# Nanobody mutations at a surface of trans-3-hydroxy-L-proline dehydratase

Target, the dehydratase LhpH from Colwellia psychrerythraea: MTKNIAQAAVKFEQWQPKIEQESYLTINSLECHTGGEPLRIITSGFPVLKGNTILAKANDCKQNYDQLRRALMFEPRGHADMYGAIITDAERDDSHFGAVFIHNEGYSSMCGHAVIALTKTAVESGVVARTGDVTQVVIDVPCGQIYAMAYSHNNVVKHVSFQCVPSFVYAKDQQVEVDGIGMVQFDIAYGGAFYAYVQASSLGLSLVPEQQEKLIAYGRKIKQAIIPQFEINHPTTAELSFLYGVIFIDDSPNQDVHSRNVCIFADGELDRSPTGSGVSGRIALHHAKQQIVLNETITIESILASSFSVRAIETVCFAGFDAVIPEVTGDAYVCGKGQWFINAEDPLKYGFLLR

Starting nanobody: QVQLVESGGGLVQAGGSLRLSCAASEHNFTHYAMAWFRRAPGKEREFVAAISRTGGKTYYADSVKGRFTISRDHAKNTVSLQMNSLRPEDTAVYYCAIKYGLGMDSTPDQYDMWGQGTRVTVSA

The predicted pose of the binder on its target:
């Protein structure tokens, strides 16, 4: 018998919403992080999302259930810069499952840290049967189909790599005047989402945790300055035609890695990871600039000094763009299981943010 | 993908009974209220009965009170409509519908997903 920390704790542990009460929704989750970026994997209690594509399912969530996204992403159930994934049925017959990505400000088309955590947990939970030390997991996400590989040792997934969608340079050597900052130089690339890439040192920024508020403020301002002055058009999918965020790039003090990324996405969320779709866009930029060759791996750090590795594994033509297929590698950890109660009588049931 | 499949319809004489069943995807039954609607030839869709997500509350149209009973089985992921003392005016295509969240509703526009329907014919 496992003893509780006190005799009274037994009854606290046994608390459940009364079944005859019609006031509670109960939502279950698996809590993960990849390089420090959280992923709340929603497993039960959420509505079935309508639509034949993952993008349509994300739109259904936005139109009909956005209050539940807020309930799970905002305080007290979530926190500032919280991230989640809703498990869905696959869009394609040859995919294992689908995922809708949610966060504090809304929805994303791609999330590399989420793919890594989802792949690990899909194999370890038996959603995808093991095929040896390396198991392929195929996930439908809003931007397309993701092929991931889980590398196991003794039935524990140690590393995950995934192939991103065709990634390409959208625009190079752009500039914009930003109130309070000045002229900002940037490139735009797509690696599952569109990002503007900015050299941090050119703006006097350092990619360290102590500057997170300044990085967020600058990222917001730069994004808002670009949006009205530059048209973003996804070549095949109109709903993906938006600038998702700004990625600050700098050298790393760690001589064993290539560089550092800090992504400010949506409306001021900071990615604790190096940003999988962000490093995918970076490898497309580096390849187009002839700074790397196919199958050359670079390691990119986050603001927390966690890292992803990335390489371009082949070139493709995507809707008239010279694109590459990136492969991103990282590690995820399961850090909890959640059971979350949303009480209809709670005036704060859909959450709040104080930041 | 959620599919709602009704069954149990058919031809029955007035005064008889039928039991309709509706099966839903197992993954999505926990937080859905469920309802039956019907459409008679040449008429608009009309509310019949609803049951709360827990099964603890039910609501019936006045025209069927005392004759019809809605129930649900969480283990089988089904909702049922027991129809007794059937009348010719109960002749219709019966649709099951589900709604996520708290509460029940008699308004068709409030329901998220609908079945294809099962025909009930009550002969004089």
């Amino acid at each position: 018998m496992t003893k509780n920390i006190a005799q009274a704790a037994v009854k606290f542990e046994q608390w459940q919403p009364k079944i005859e009460q019609e006031s509670y929704l109960t939502i279950n989750s698996l809590e993960c992080h990849t390089g420090g970026e959280p992923l709340r994997i929603i497993t039960s209690g959420f509505p079935v999302l309508k639509g034949n594509t993952i993008l349509a399912k994300a739109n259904d969530c936005k139109q009909n259930y956005d209050q539940l996204r807020r309930a799970l992403m905002f305080e007290p159930r979530g926190h500032a810069d919280m991230y989640g994934a809703i498990i869905t049925d696959a869009e394609r017959d040859d995919s294992h499952f689908g995922a809708v990505f949610i966060h504090n400000e809304g929805y994303s088309s791609m999330c590399g840290h989420a793919v890594i955590a989802l792949t690990k947990t899909a194999v370890e939970s038996g959603v995808v049967a093991r095929t040896g030390d390396v198991t392929q997991v195929v996930i439908d996400v809003p931007c397309g189909q993701i092929y991931a590989m889980a590398y196991s040792h003794n039935n524990v997934v140690k590393h995950v790599s995934f192939q991103c969608v065709p990634s390409f340079v959208y625009a190079k050597d752009q500039q914009v005047e930003v109130d309070g900052i000045g002229m900002v130089q940037f490139d735009i690339a797509y690696g599952g989402a569109f990002y503007a890439y900015v050299q941090a040192s050119s703006l006097g920024l350092s990619l360290v945790p102590e500057q997170q508020e300044k990085l967020i403020a600058y990222g917001r301002k730069i994004k808002q300055a670009i949006i009205p002055q530059f048209e973003i058009n996804h070549p095949t999918t109109a709903e993906l035609s938006f600038l998702y965020g700004v990625i600050f790039i700098d050298d790393s003090p760690n001589q064993d890695v290539h560089s550092r990324n800090v992504c400010i996405f949506a409306d001021g969320e900071l990615d604790r990871s190096p940003t999988g779709s962000g490093v995918s866009g970076r490898i497309a930029l580096h390849h187009a600039k002839q700074q790397i060759v196919l199958n050359e791996t670079i390691t990119i750090e986050s603001i927390l000094a966690s890292s992803f590795s990335v390489r371009a594994i082949e070139t493709v033509c995507f809707a008239g763009f010279d694109a590459v297929i990136p492969e991103v590698t990282g590690d995820a950890y399961v850090c909890g299981k959640g059971q979350w109660f949303i009480n209809a009588e709670d005036p704060l049931k859909y959450g709040f943010l104080l930041r | 993908q959620v599919q709602l499949v009704e069954s149990g319809g058919g031809l029955v004489q007035a005064g008889g009974s039928l039991r309709l069943s509706c099966a839903a995807s197992e993954h999505n039954f926990t937080h859905y209220a469920m309802a039956w609607f019907r459409r008679a030839p040449g008429k608009e869709r009309e509310f019949v009965a609803a049951i709360s997500r827990t099964g603890g509350k039910t609501y019936y149209a006045d025209s069927v009170k005392g004759r019809f009973t809605i129930s649900r089985d969480h283990a089988k992921n089904t909702v049922s409509l027991q129809m007794n003392s059937l009348r010719p005016e109960d002749t219709a295509v019966y649709y099951c519908a589900i709604k996520y969240g708290l509460g029940m509703d008699s308004t068709p526009d409030q329901y998220d997903m609908w079945g294809q329907g099962t025909r009930v014919t009550v002969s004089a």

The site comprised the target's loop and strand from E22 to T26, its loop from G45 to K50, and the helical residues Y65 and L68. All structures and outcomes were computed rather than measured, with each effect judged by comparing predicted interfaces. Each candidate was made from, and compared with, the best design so far, called the template. Numbering is sequential along each chain.

## H to S at position 31

In CDR1, H31 lay against target L25, T26 and G45 and hydrogen-bonded to the T26 backbone. The serine candidate scored level with the template and was not kept. Its pose was uncertain, so contacts could not explain the result.

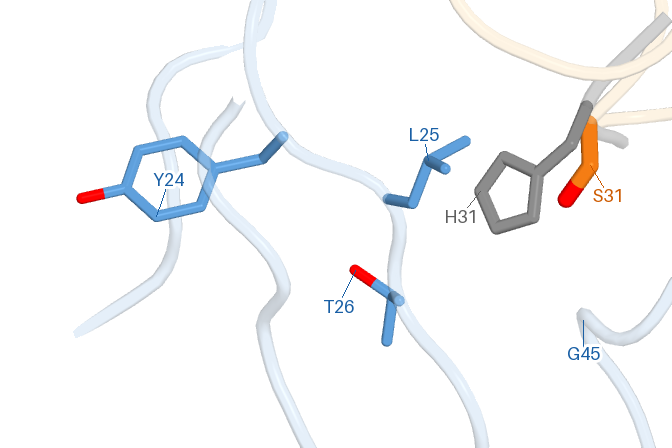
H to S at position 31 near target L25, T26 and G45, with the old side chain gray, the new one orange and target residues blue. Only one of the repeated predictions is pictured each time, with dashes for its possible hydrogen bonds; only those that persist from model to model count as bonds in the text.

## S to Y at position 52

S52 of CDR2 formed a hydrogen bond with target E22. With tyrosine there, the design underperformed in silico and could not be placed reliably. The ring may have been too bulky for the space beside E22.

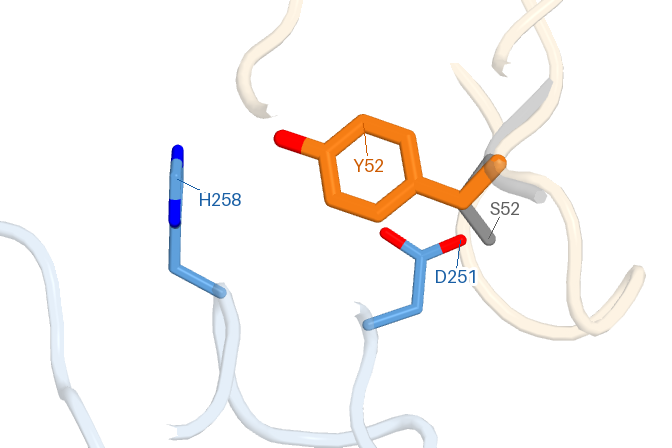
S to Y at position 52, with the template overlaid on the candidate's pose and target D251 and H258 drawn.

## H to Y at position 31

Tyrosine replaced the binder histidine that touched target L25, T26 and G45. This candidate scored below the template. No dependable pose emerged, possibly because a larger ring fitted poorly against the strand.

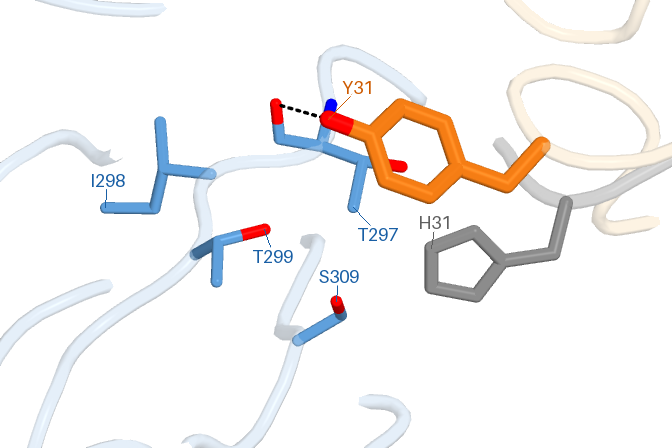
H to Y at position 31, with the template overlaid on the candidate's pose and target T297, I298, T299 and S309 drawn.

## H to N at position 31

The same histidine, bonded to the target's T26 backbone, became asparagine. The candidate outperformed the template in silico and replaced it. N31 touched target L25 and hydrogen-bonded to the backbones of both T26 and G45. Bridging two segments with a compact amide probably outweighed the contacts lost by binder Y100 with target Y65 and by binder M113 with target V48.

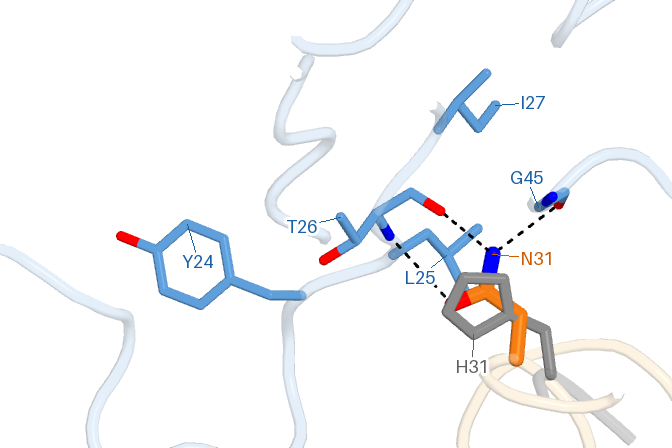
H to N at position 31, beside target L25, T26 and G45.

## G to Y at position 56

G56 in CDR2 only grazed target I19 and E22. The tyrosine candidate scored far below the template and had no well-defined pose. The loop may need glycine's small size or backbone freedom.

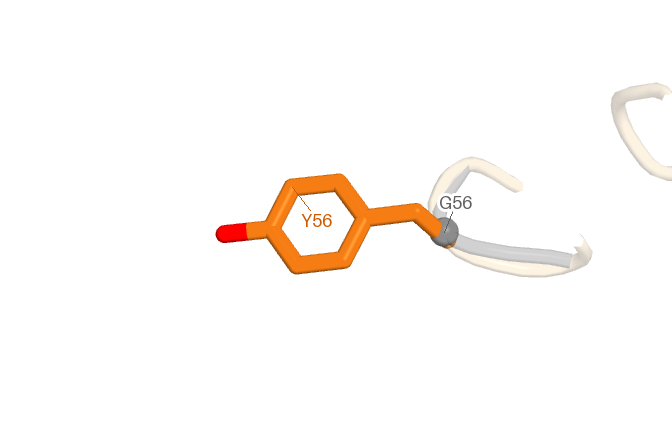
G to Y at position 56, with the template overlaid on the candidate's pose.

## T to R at position 54

Binder T54 touched and hydrogen-bonded to target E22. Arginine made no clear difference and was not kept. It retained contact with E22 and bonded to the backbones of target P17, K18 and Q21. Losses elsewhere, including binder L102's contacts with target S23 and L25, may have offset these gains.

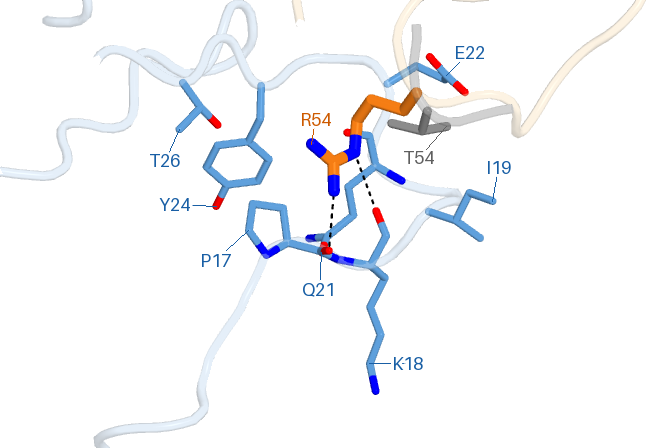
T to R at position 54, with target P17, K18, Q21 and E22.

## M to W at position 113

In the template, M113 of CDR3 had no consistent target contact. The tryptophan candidate scored above it and became the new template. W113 rested on target V48 and K50, and binder H27 gained a hydrogen bond to target D89. The broad indole likely covered the valine and the lysine's aliphatic stem better than flexible methionine did.

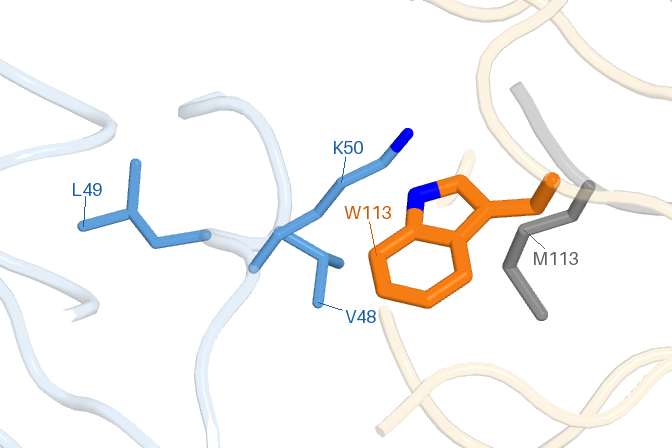
M to W at position 113, beside target V48, L49 and K50.

## H to V at position 27 and T to Y at position 54

Binder H27 touched target V48 and bonded to D89, while binder T54 engaged target E22. Together, the mutations underperformed in silico. Y54 contacted target I19, E22 and T26, but V27 kept only V48, and binder E26 came close to target D89. The lost hydrogen bond and the repulsion between acids may have contributed, although neither mutation was tested alone.

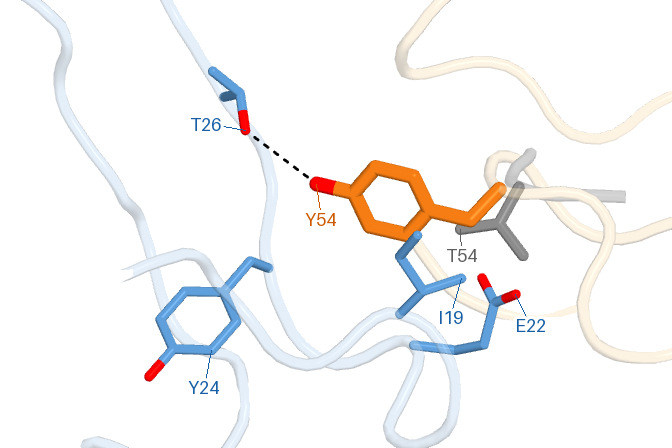
T to Y at position 54, with target I19, E22 and T26.

## R to A at position 53 and L to R at position 102

Binder R53 bonded to the target's Y24 backbone, and L102 in CDR3 lay against target S23, L25 and A344. The pair scored about the same as the template, which was retained. A53 made little contact, whereas R102 bonded to the Y24 backbone and formed a salt bridge with target E22. One arginine seems to have stood in for the other.

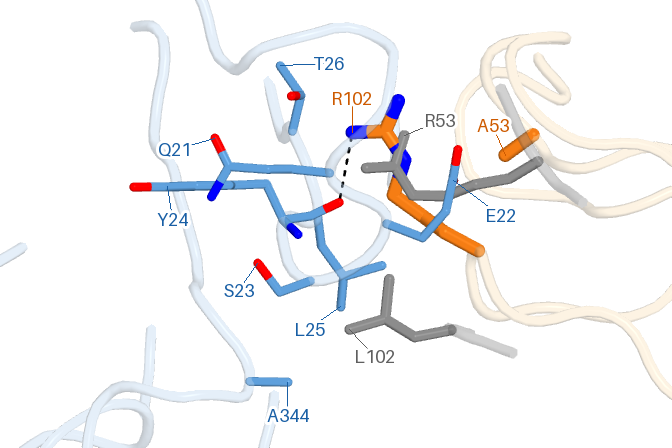
R to A at position 53 and L to R at position 102, around target E22, Y24 and L25.

## H to W at position 27 and L to R at position 102

These mutations replaced the binder histidine at target V48 and D89 and the leucine at target S23, L25 and A344. The result fell below the template. W27 kept only V48, R102 kept only A344, and binder E26 again approached D89. Binder R53 may have excluded the new arginine from the Y24 site, but the two mutations' effects could not be separated.

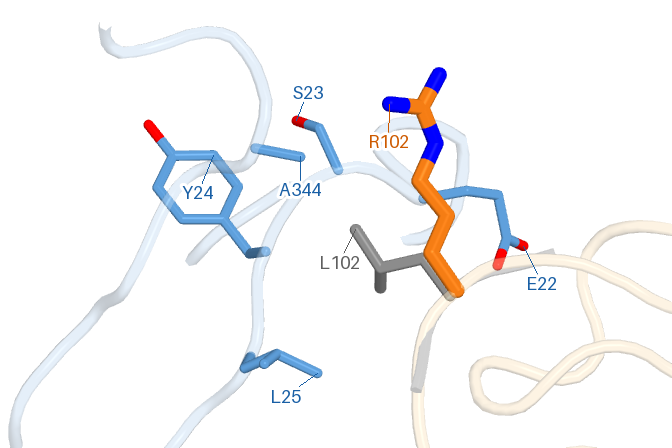
L to R at position 102, with target S23, L25 and A344.

## H to Y at position 27 and N to D at position 28

In CDR1, H27 contacted target V48 and D89, and N28 touched target S44. The double mutant scored slightly above the template and was carried forward. Y27 lay against both V48 and D89 and preserved the D89 hydrogen bond. D28 kept S44 and added a bond to the target's G45 backbone, while binder Y100 regained target Y65. Either mutation could account for the small gain.

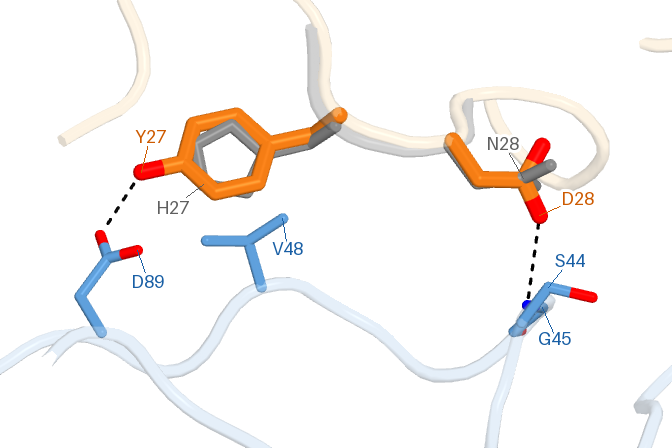
H to Y at position 27 and N to D at position 28, with target S44, G45, V48 and D89.

## K to H at position 57

Binder K57 leaned on target E22. Histidine left the ranking essentially unchanged and was not adopted. H57 kept that contact and bonded to the target's E20 backbone, a gain perhaps cancelled by CDR3 losing contact with target Y65 and A344.

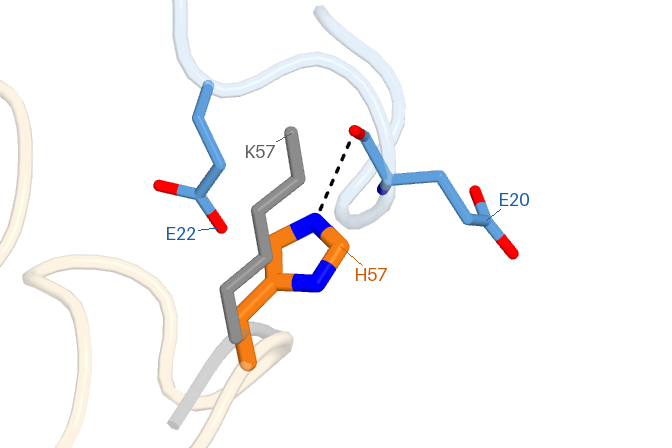
K to H at position 57, beside target E20 and E22.

## L to W at position 102

Binder L102 now touched target S23, Y24, L25 and A344. The tryptophan candidate scored on a par with the template, so leucine stayed. W102 bonded to the S23 backbone and reached further, to target I342, N343, K349 and Y350. The wider footprint may have been balanced by losses elsewhere, including binder W113's contact with target V48.

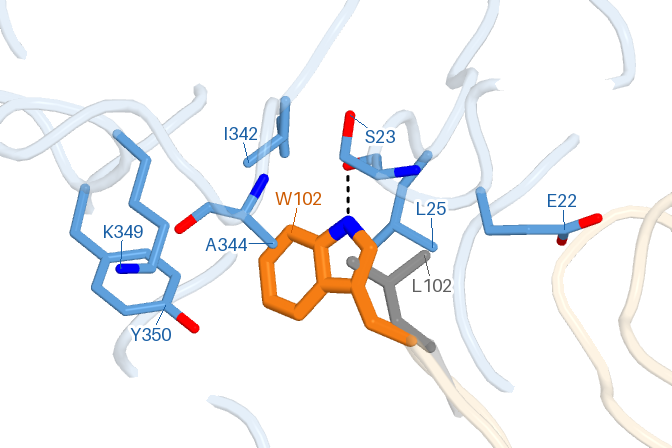
L to W at position 102, with target S23, L25, I342, A344, K349 and Y350.

## Y to K at position 27

Binder Y27 spanned target V48 and D89. Lysine neither outperformed nor underperformed it in silico, and tyrosine was retained. K27 touched V48 and formed a salt bridge with D89, suggesting that an aliphatic stem with a charged tip could do the same two jobs.

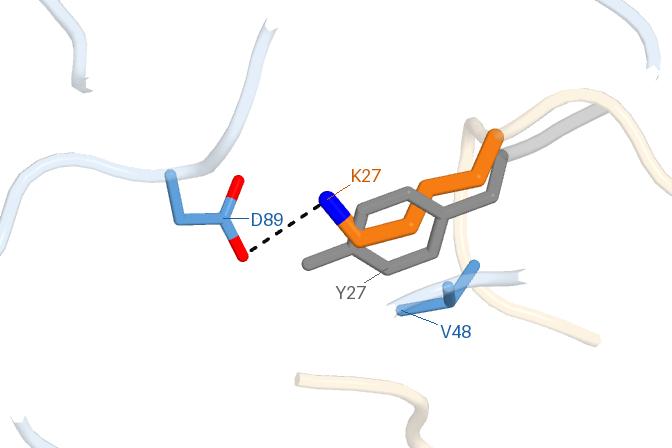
Y to K at position 27, with target V48 and D89.

## The resulting design and the target's preferences

Best design overall: QVQLVESGGGLVQAGGSLRLSCAASEYDFTNYAMAWFRRAPGKEREFVAAISRTGGKTYYADSVKGRFTISRDHAKNTVSLQMNSLRPEDTAVYYCAIKYGLGMDSTPDQYDWWGQGTRVTVSA

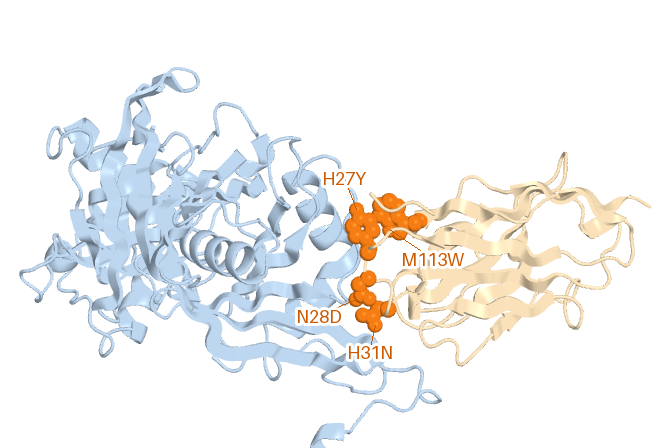
The final complex, with the target pale blue, the binder pale orange and side chains that differ from the start as orange spheres.

This design carried Y27, D28, N31 and W113. It scored far above the starting nanobody, and its interface was predicted with confidence.

The predictions favored a compact amide at binder position 31, bridging the target's T26 and G45 backbones, and a broad aromatic at 113, over target V48 and K50. Position 27 suited side chains that touched V48 while bonding to target D89, and the neighboring D28 added a backbone bond. Binder Y100, never varied, sat against target F46, P47, Y65 and L68, while binder S52, T54 and K57 surrounded target E22.

The predictions disfavored tyrosine at binder positions 31, 52 and especially 56, as well as the paired mutations that gave up the D89 bond. Extra contacts from positions 54, 57 and 102 brought no predicted advantage when others were lost along the way.